Interviewer: The target is a cupin domain protein from Roseobacteraceae, annotated as an (S)-ureidoglycine aminohydrolase, and the binder is a nanobody.

Target sequence: MSFIKFVDQNPEAVEKDLHDDILEGNPKQFSWMMYDGHQQAIRSGVWDSTAGKFTAVMDGIVEFCHILKGSATIKTGDGKSYDVAAGDAFVMSAGLETEWTVDNYIKKHFVIVAVDNLPPQDAD

Starting design: EVQLVESGGGLVQAGGSLRLSCVASGILIEGKIMAWYRQPPGNERDWVATILADSTHYADSVKGRFTVSRDNAKNTLYLQMNSLEPEDTATYYCWDNLRKIWGQGTLVTVSS

A model of the two together, with the target as the first chain:
């Protein structure tokens, strides 16, 4: 059992390999993993990105985001666009496919839960 | 099972046009990130175009000449290629970004 306060942590920053996810620009992205439990089924930490346009897909995961700094526009597969900025919180549910546009910079807290490994939803 | 089947490749003279199709089965492409890639002979795979909903993105080398589109009712992705150049010669692949799967490819040969 643990209590983890992010300001007390000093994990190594990990640069994200965007591979085929870049659509425009050259965004640089880092993650600081503060919690990694249940054999990586639950992960939480900090992530940031510089300017660019890129895809993000919720492959068997649900992600909660709370924006700490900056802004982005997120387009979803139904064609809707959402502006997010510092102070905003949102959830991206499993299977969601998105395109992010970051004009300058964005930083967020995140929690990722792998839903492929969860028990079935209880009846009632 | 999920399958992507490309068609429409062939031999065309420089300056000509071709339309490639990618028919998907086992998944619906609506709401999904779909892409076209190409592999020139003896070279690595290159990104060509990506589509999500009505948003389209292109490699610099094809902007203004190529158009990606989809017909959700036919579950089909298209690539319209105009003003073809010999450098466009490649095997063209349809790509499902989520599942990381390719189609079998369709060969486009552009002669000078």
């Amino acid at each position: 059992m643990s209590f983890i306060k992010f300001v007390d942590q000093n994990p190594e920053a990990v640069e994200k390999d965007l591979h085929d996810d870049i659509l425009e620009g050259n965004p640089k992205q880092f993650s600081w993993m503060m919690y990694d439990g249940h054999q990586q089924a639950i992960r939480s930490g900090v992530w940031d990105s510089t300017a660019g346009k890129f895809t993000a897909v919720m492959d068997g995961i649900v992600e909660f985001c709370h924006i700490l700094k900056g802004s982005a526009t997120i387009k979803t597969g139904d064609g809707k666009s959402y502006d997010v900025a510092a102070g905003d919180a949102f959830v991206m549910s499993a299977g969601l496919e998105t395109e992010w546009t970051v004009d300058n910079y964005i930083k967020k807290h995140f929690v990722i839960v792998a839903v492929d490994n969860l028990p079935p939803q209880d009846a009632d | 099972e999920v399958q992507l089947v490309e068609s429409g490749g062939g031999l065309v003279q420089a300056g000509g046009s071709l339309r490639l199709s990618c028919v998907a089965s086992g998944i619906l492409i609506e709401g999904k990130i779909m892409a076209w890639y190409r592999q020139p002979p003896g070279n690595e795979r290159d990104w060509v175009a990506t589509i999500l909903a009505d948003s389209t993105h292109y490699a610099d080398s094809v902007k203004g000449r190529f158009t990606v589109s989809r017909d959700n009712a036919k579950n089909t992705l298209y690539l319209q290629m105009n003003s073809l150049e010999p450098e466009d010669t490649a095997t063209y692949y349809c790509w499902d970004n989520l599942r990381k799967i390719w189609g079998q490819g369709t060969l486009v040969t552009v002669s000078s």

Numbering each chain sequentially, how does the nanobody sit?

Designer: It lies against several target strands and nearby loops. In CDR1, Lys32 and Ile33 rest on the target's Glu97, and Ile33 also touches Thr55. In CDR2, Leu52 covers target residues 76, 77 and 97 to 99, Ser55 and His57 hydrogen-bond to Glu99, Thr50 meets Leu23, and Asp54 pairs with Lys75. CDR3's Leu98 lies against the target's Val57 and Asp59, while framework Tyr37 hydrogen-bonds to Asp20. All structures and binding outcomes here are computed, not measured.

Interviewer: Does mutating the binder's serine 55 to threonine give the target a stronger partner?

Designer: No, a far weaker one is predicted. Ser55 sits against the target's Lys75 and hydrogen-bonds to Glu99, whereas the mutant has no reliable placement. Threonine keeps the hydroxyl, so its extra methyl may crowd the site or strain the CDR2 turn.

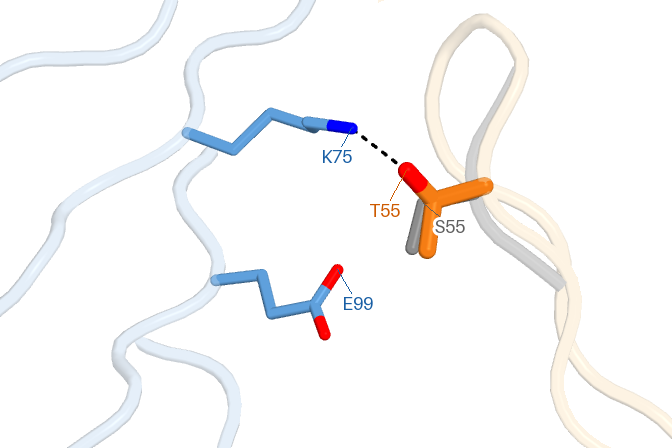
Serine 55 to threonine near the target's Lys75 and Glu99, with the old side chain gray, the new one orange and target residues blue. Throughout, dashed lines are the polar contacts of just the one model drawn; the description keeps to bonds found in a majority of the models.

Interviewer: Does leucine 52 to isoleucine enhance binding?

Designer: No, it sharply reduces predicted binding. Leu52 spans the target's Thr76, Gly77, Glu97, Thr98 and Glu99, and with isoleucine no convincing complex emerges. The two are equal in size, which suggests that branching closer to the backbone spoils the fit.

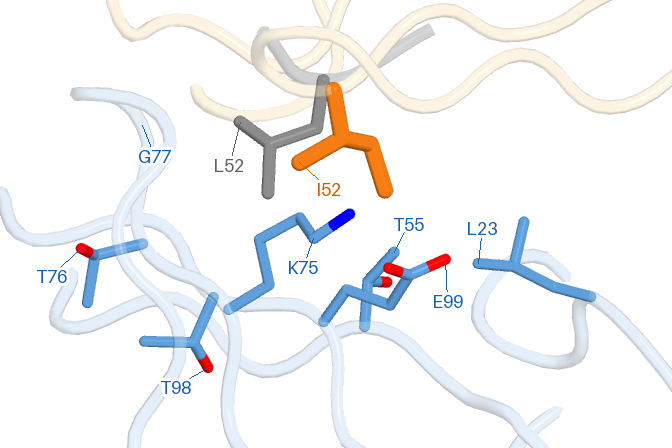
Leucine 52 to isoleucine, with target residues including Thr76, Gly77, Thr98 and Glu99.

Interviewer: Does serine 55 to arginine do anything to binding?

Designer: Yes, it greatly weakens it in the prediction. Arginine could in principle pair with the target's Glu99, but no dependable pose replaces the serine's. It is probably too bulky, and the target's positive Lys75 is close by.

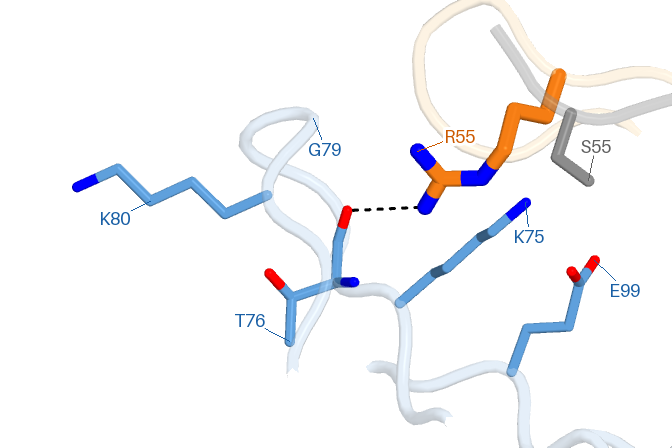
Serine 55 to arginine, with target residues including Lys75, Lys80 and Glu99.

Interviewer: Could isoleucine 33 to threonine give the binder a tighter hold?

Designer: No, the expected hold is much looser. Ile33 presses against the target's Thr55 and Glu97 and makes a backbone hydrogen bond to the latter, while the mutant's placement is uncertain. Threonine could still offer that backbone bond, so lost nonpolar bulk is the likelier cause.

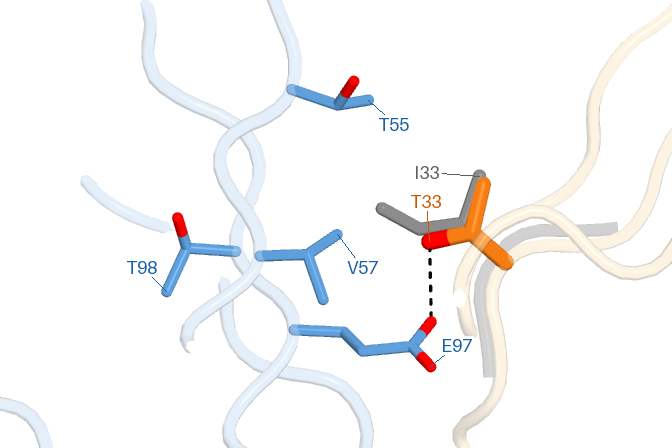
Isoleucine 33 to threonine, with the target's Thr55, Val57, Glu97 and Thr98.

Interviewer: Would serine 55 to leucine make a stronger partner?

Designer: No, a much weaker one, as modelled. Leucine has no hydroxyl for the target's Glu99, and it yields no trustworthy pose. Threonine, arginine and leucine differ chemically but are all larger than serine, so space seems to be the constraint.

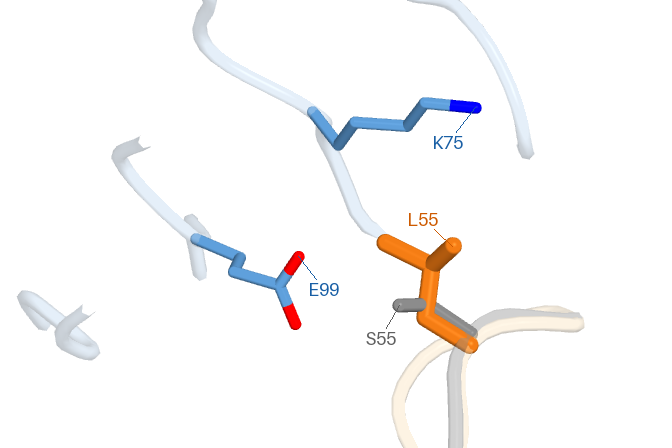
Serine 55 to leucine, with the target's Lys75 and Glu99.

Interviewer: Does leucine 98 to lysine, in CDR3, enhance binding?

Designer: Yes, it enhances predicted binding. Like leucine, lysine lies against the target's Val57 and Asp59, but it adds a salt bridge to Asp59. A hydrocarbon stem with a positive tip seems well suited to a nonpolar residue beside an acidic one. This design becomes the current lead.

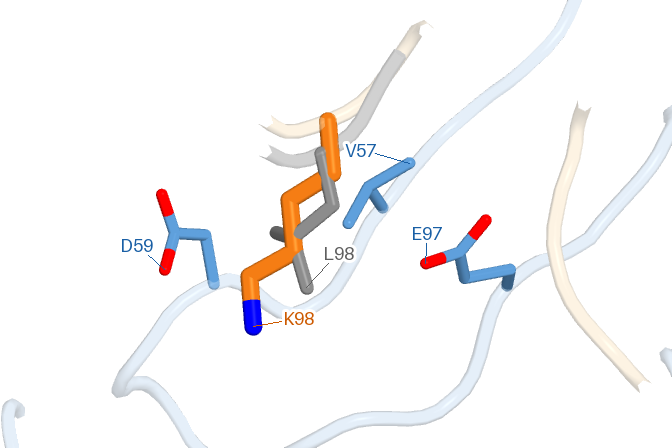
Leucine 98 to lysine, with the target's Val57, Asp59 and Glu97.

Interviewer: On that lead, does leucine 52 to proline affect binding?

Designer: Yes, it is predicted to weaken it severely. The leucine's broad contact around the target's Gly77 and Thr98 gives way to no credible arrangement. Proline has less reach and restricts the backbone, so it may both empty the site and distort CDR2.

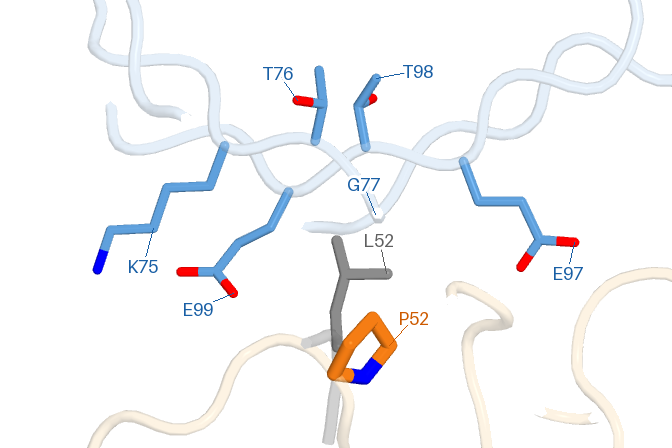
Leucine 52 to proline, overlaid on the earlier design's pose, with target residues 75 to 77 and 97 to 99.

Interviewer: Could asparagine 97 to aspartate tighten the hold?

Designer: No, the computed hold is looser. The binder's Asn97, in CDR3, only grazes the target's Asp20, Asp21, Thr55 and Val57. Aspartate has nearly the same shape but puts a negative charge near Asp21, so repulsion is the likely cost.

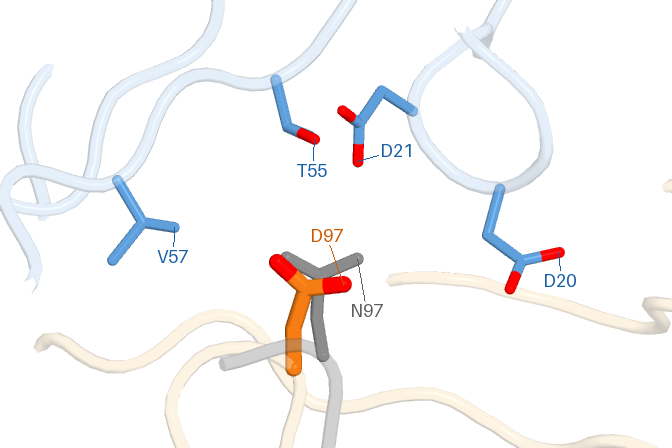
Asparagine 97 to aspartate, with the target's Asp20, Asp21, Thr55 and Val57.

Interviewer: Does lysine 98 to isoleucine offer a stronger partner than the current lead?

Designer: No, a weaker one is expected. Isoleucine touches the target's Val57 and Glu97 but gives up Asp59 and its salt bridge. Elsewhere, the binder's Leu52 loses contact with Thr76, and its Lys100 loses a salt bridge to Asp21. A purely nonpolar side chain appears less suited to this acidic neighborhood.

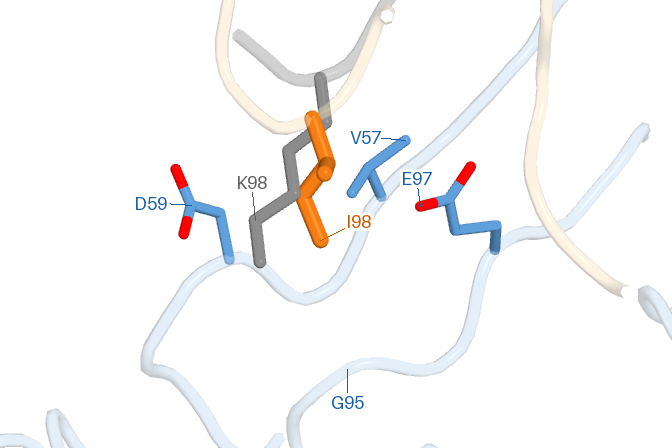
Lysine 98 to isoleucine, with the target's Val57, Asp59, Gly95 and Glu97.

Interviewer: Does histidine 57 to asparagine enhance binding?

Designer: Yes, modelled binding improves. Asparagine keeps the histidine's contact with the target's Leu23 and a hydrogen bond to Glu99, and it adds one to Lys53. Its amide can donate and accept at once, which plausibly lets it bridge those oppositely charged residues. The current lead now carries Asn57 and Lys98.

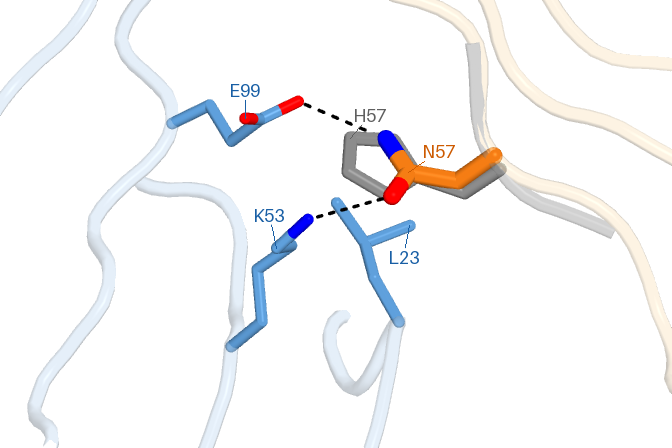
Histidine 57 to asparagine, with the target's Leu23, Lys53 and Glu99.

Interviewer: Do glycine 31 to methionine, asparagine 97 to lysine and lysine 98 to arginine together do anything to binding?

Designer: Yes, they weaken it in the prediction. Met31 lies against the target's Gly77 and Asp78, where glycine hardly made contact. Lys97 meets Thr55 and Val57 and forms a salt bridge with Asp21, while the binder's Lys100 loses its own. Arg98 keeps the lysine's contacts. Those changes don't explain the decline, and no single mutation can be blamed.

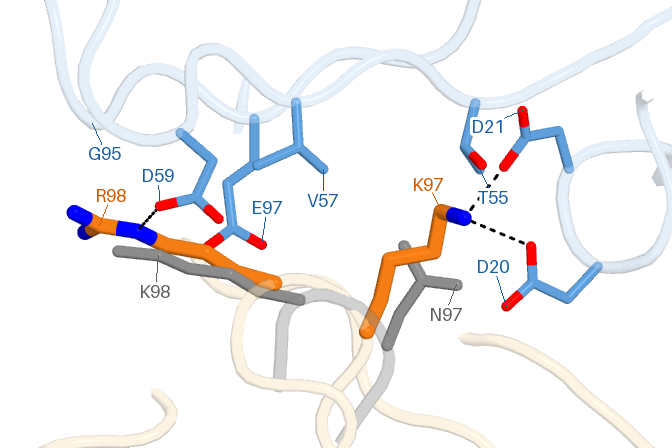
Lysine 98 to arginine and asparagine 97 to lysine, with target residues including Asp20, Asp21, Val57 and Asp59.

Interviewer: Could lysine 32 to tyrosine, isoleucine 33 to asparagine and asparagine 57 to glycine give a tighter hold?

Designer: No, the predicted hold is far looser. The original residues contact the target's Glu97, Thr55 and Leu23 and bridge Lys53 and Glu99, but this design finds no well-defined position. Glycine cannot make that bridge, and Asn33 is smaller and more polar than isoleucine, as threonine is. Any of the mutations could contribute.

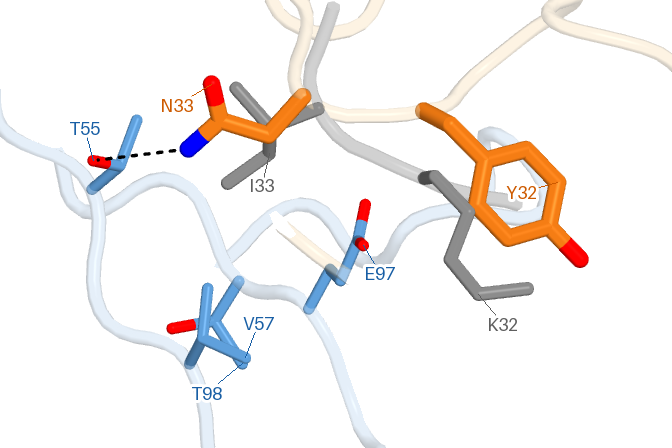
Isoleucine 33 to asparagine and lysine 32 to tyrosine, with the target's Thr55, Val57, Glu97 and Thr98.

Interviewer: Do threonine 50 to phenylalanine, alanine 53 to tyrosine and aspartate 54 to leucine make a stronger partner?

Designer: No, a much weaker one is predicted. In the current lead, Thr50 rests on the target's Leu23, Ala53 skims residues 76 to 79, and Asp54 no longer has a steady partner. The mutant cannot be placed reliably. The aromatic rings may overfill the space around CDR2, though the effects can't be separated.

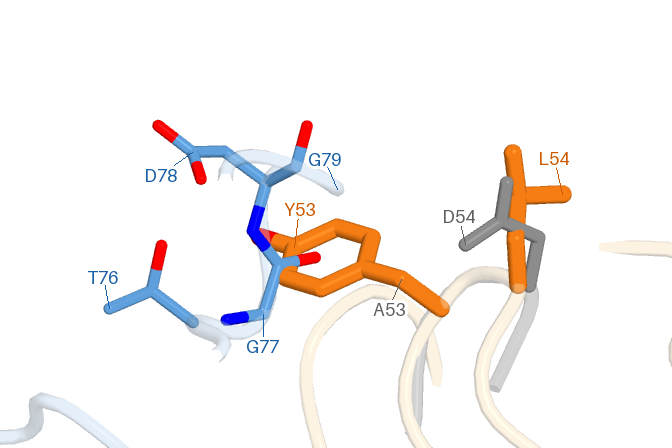
Alanine 53 to tyrosine and aspartate 54 to leucine, overlaid on the earlier design's pose, with the target's Thr76, Gly77, Asp78 and Gly79.

Interviewer: Does combining leucine 28 to threonine, glutamate 30 to serine and asparagine 97 to lysine enhance binding?

Designer: Yes, it enhances computed binding, and all three enter the current lead. CDR1 positions 28 and 30 make no lasting target contact before or after. Lys97 turns a glancing contact into a salt bridge with the target's Asp21, a hydrogen bond to Asp20's backbone, and packing against Thr55 and Val57. Meanwhile, the binder's Lys98 and Lys100 lose their salt bridges. Lys97 is a tempting explanation, but it also appears in a weaker combination, and removing Glu30's charge could help near an acidic surface. The credit stays shared.

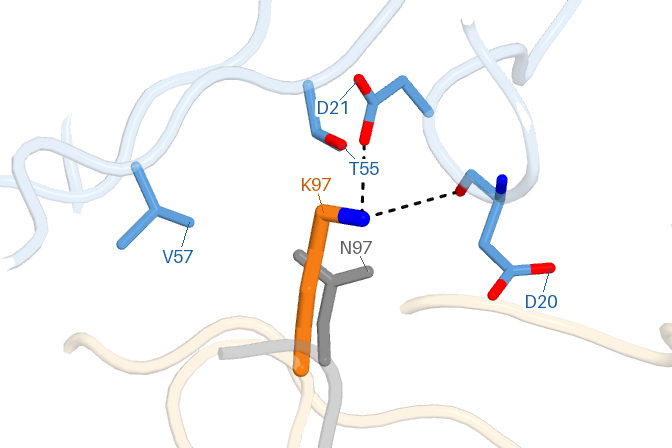
Asparagine 97 to lysine, with the target's Asp20, Asp21, Thr55 and Val57.

Interviewer: Do glycine 31 to aspartate, threonine 50 to aspartate and leucine 52 to valine change binding?

Designer: Yes, they are expected to weaken it greatly, and no believable pose remains. Gly31 sits near the target's Gly77 and Glu97, and Thr50 on Leu23, so the aspartates would face an acid and a nonpolar residue. Valine is shorter than Leu52 and branches like isoleucine. Each is a plausible cause, but none is isolated.

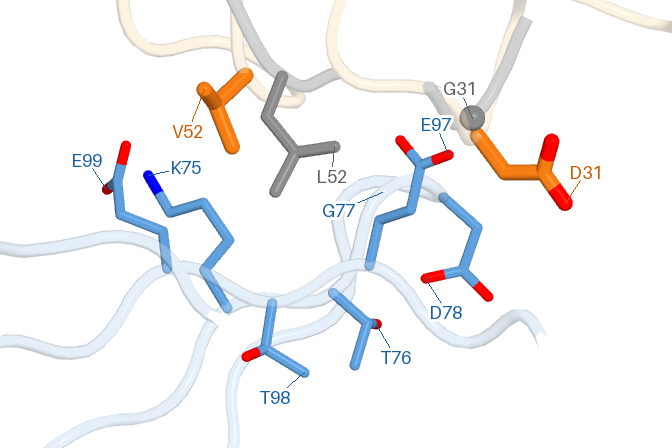
Leucine 52 to valine and glycine 31 to aspartate, with target residues including Gly77, Asp78, Glu97 and Glu99.

Interviewer: Could lysine 98 to arginine alone tighten the hold?

Designer: No, the predicted hold stays similar, so lysine remains. Both lie against the target's Val57 and Asp59, and arginine restores the salt bridge to Asp59. That bridge evidently need not bring a gain, and either long, positive side chain seems acceptable.

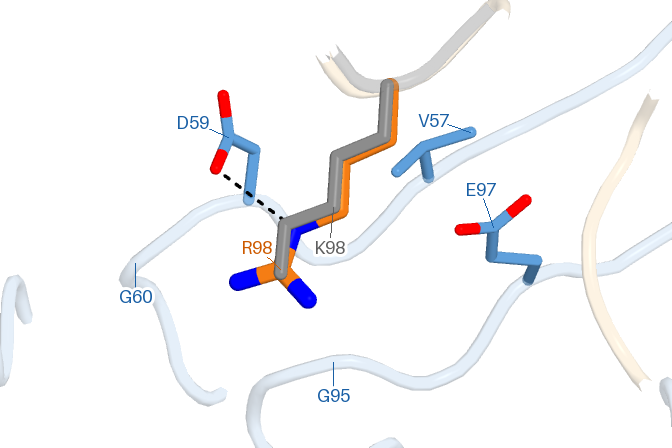
Lysine 98 to arginine, with target residues including Val57, Asp59 and Glu97.

Interviewer: Which design comes out best overall?

Designer: The one carrying Thr28, Ser30, Asn57, Lys97 and Lys98. It is predicted to bind far better than the start, with a confidently modelled interface.

Final design: EVQLVESGGGLVQAGGSLRLSCVASGITISGKIMAWYRQPPGNERDWVATILADSTNYADSVKGRFTVSRDNAKNTLYLQMNSLEPEDTATYYCWDKKRKIWGQGTLVTVSS

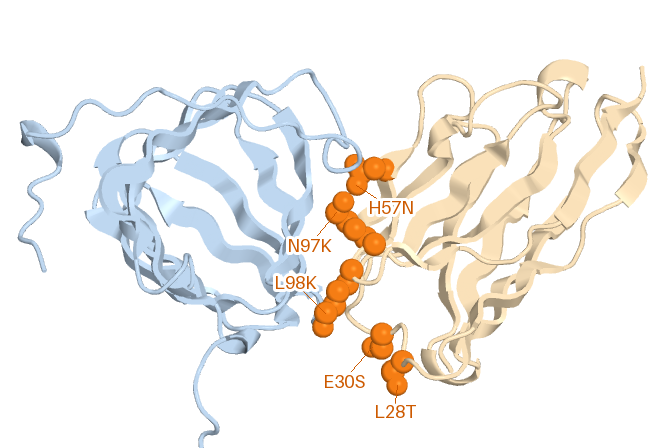
The whole final complex, with the target pale blue, the binder pale orange and side chains that differ from the start as orange spheres.

Interviewer: What does this target want from a binder?

Designer: The predictions favor keeping a closely fitted core: Ile33 against the target's Thr55 and Glu97, Leu52 across the patch around Gly77 and Thr98, and a small Ser55 bonding to Glu99. At binder position 57, they favor an amide bridging the target's Lys53 and Glu99. In CDR3, they favor a long, positive side chain at 98 beside the target's Val57 and Asp59 and, less certainly, lysine at 97 reaching Asp20 and Asp21. Around these, the binder's Lys32 rests on Glu97, Trp47 and Thr50 on Leu23, Ala53 on Gly77, and Trp95 on Asp20.

They disfavor larger residues at binder position 55, smaller polar ones at 33, a negative charge at 97 and purely nonpolar ones at 98. At 52, even leucine's isomer is a poor substitute, so shape appears to matter as much as chemistry.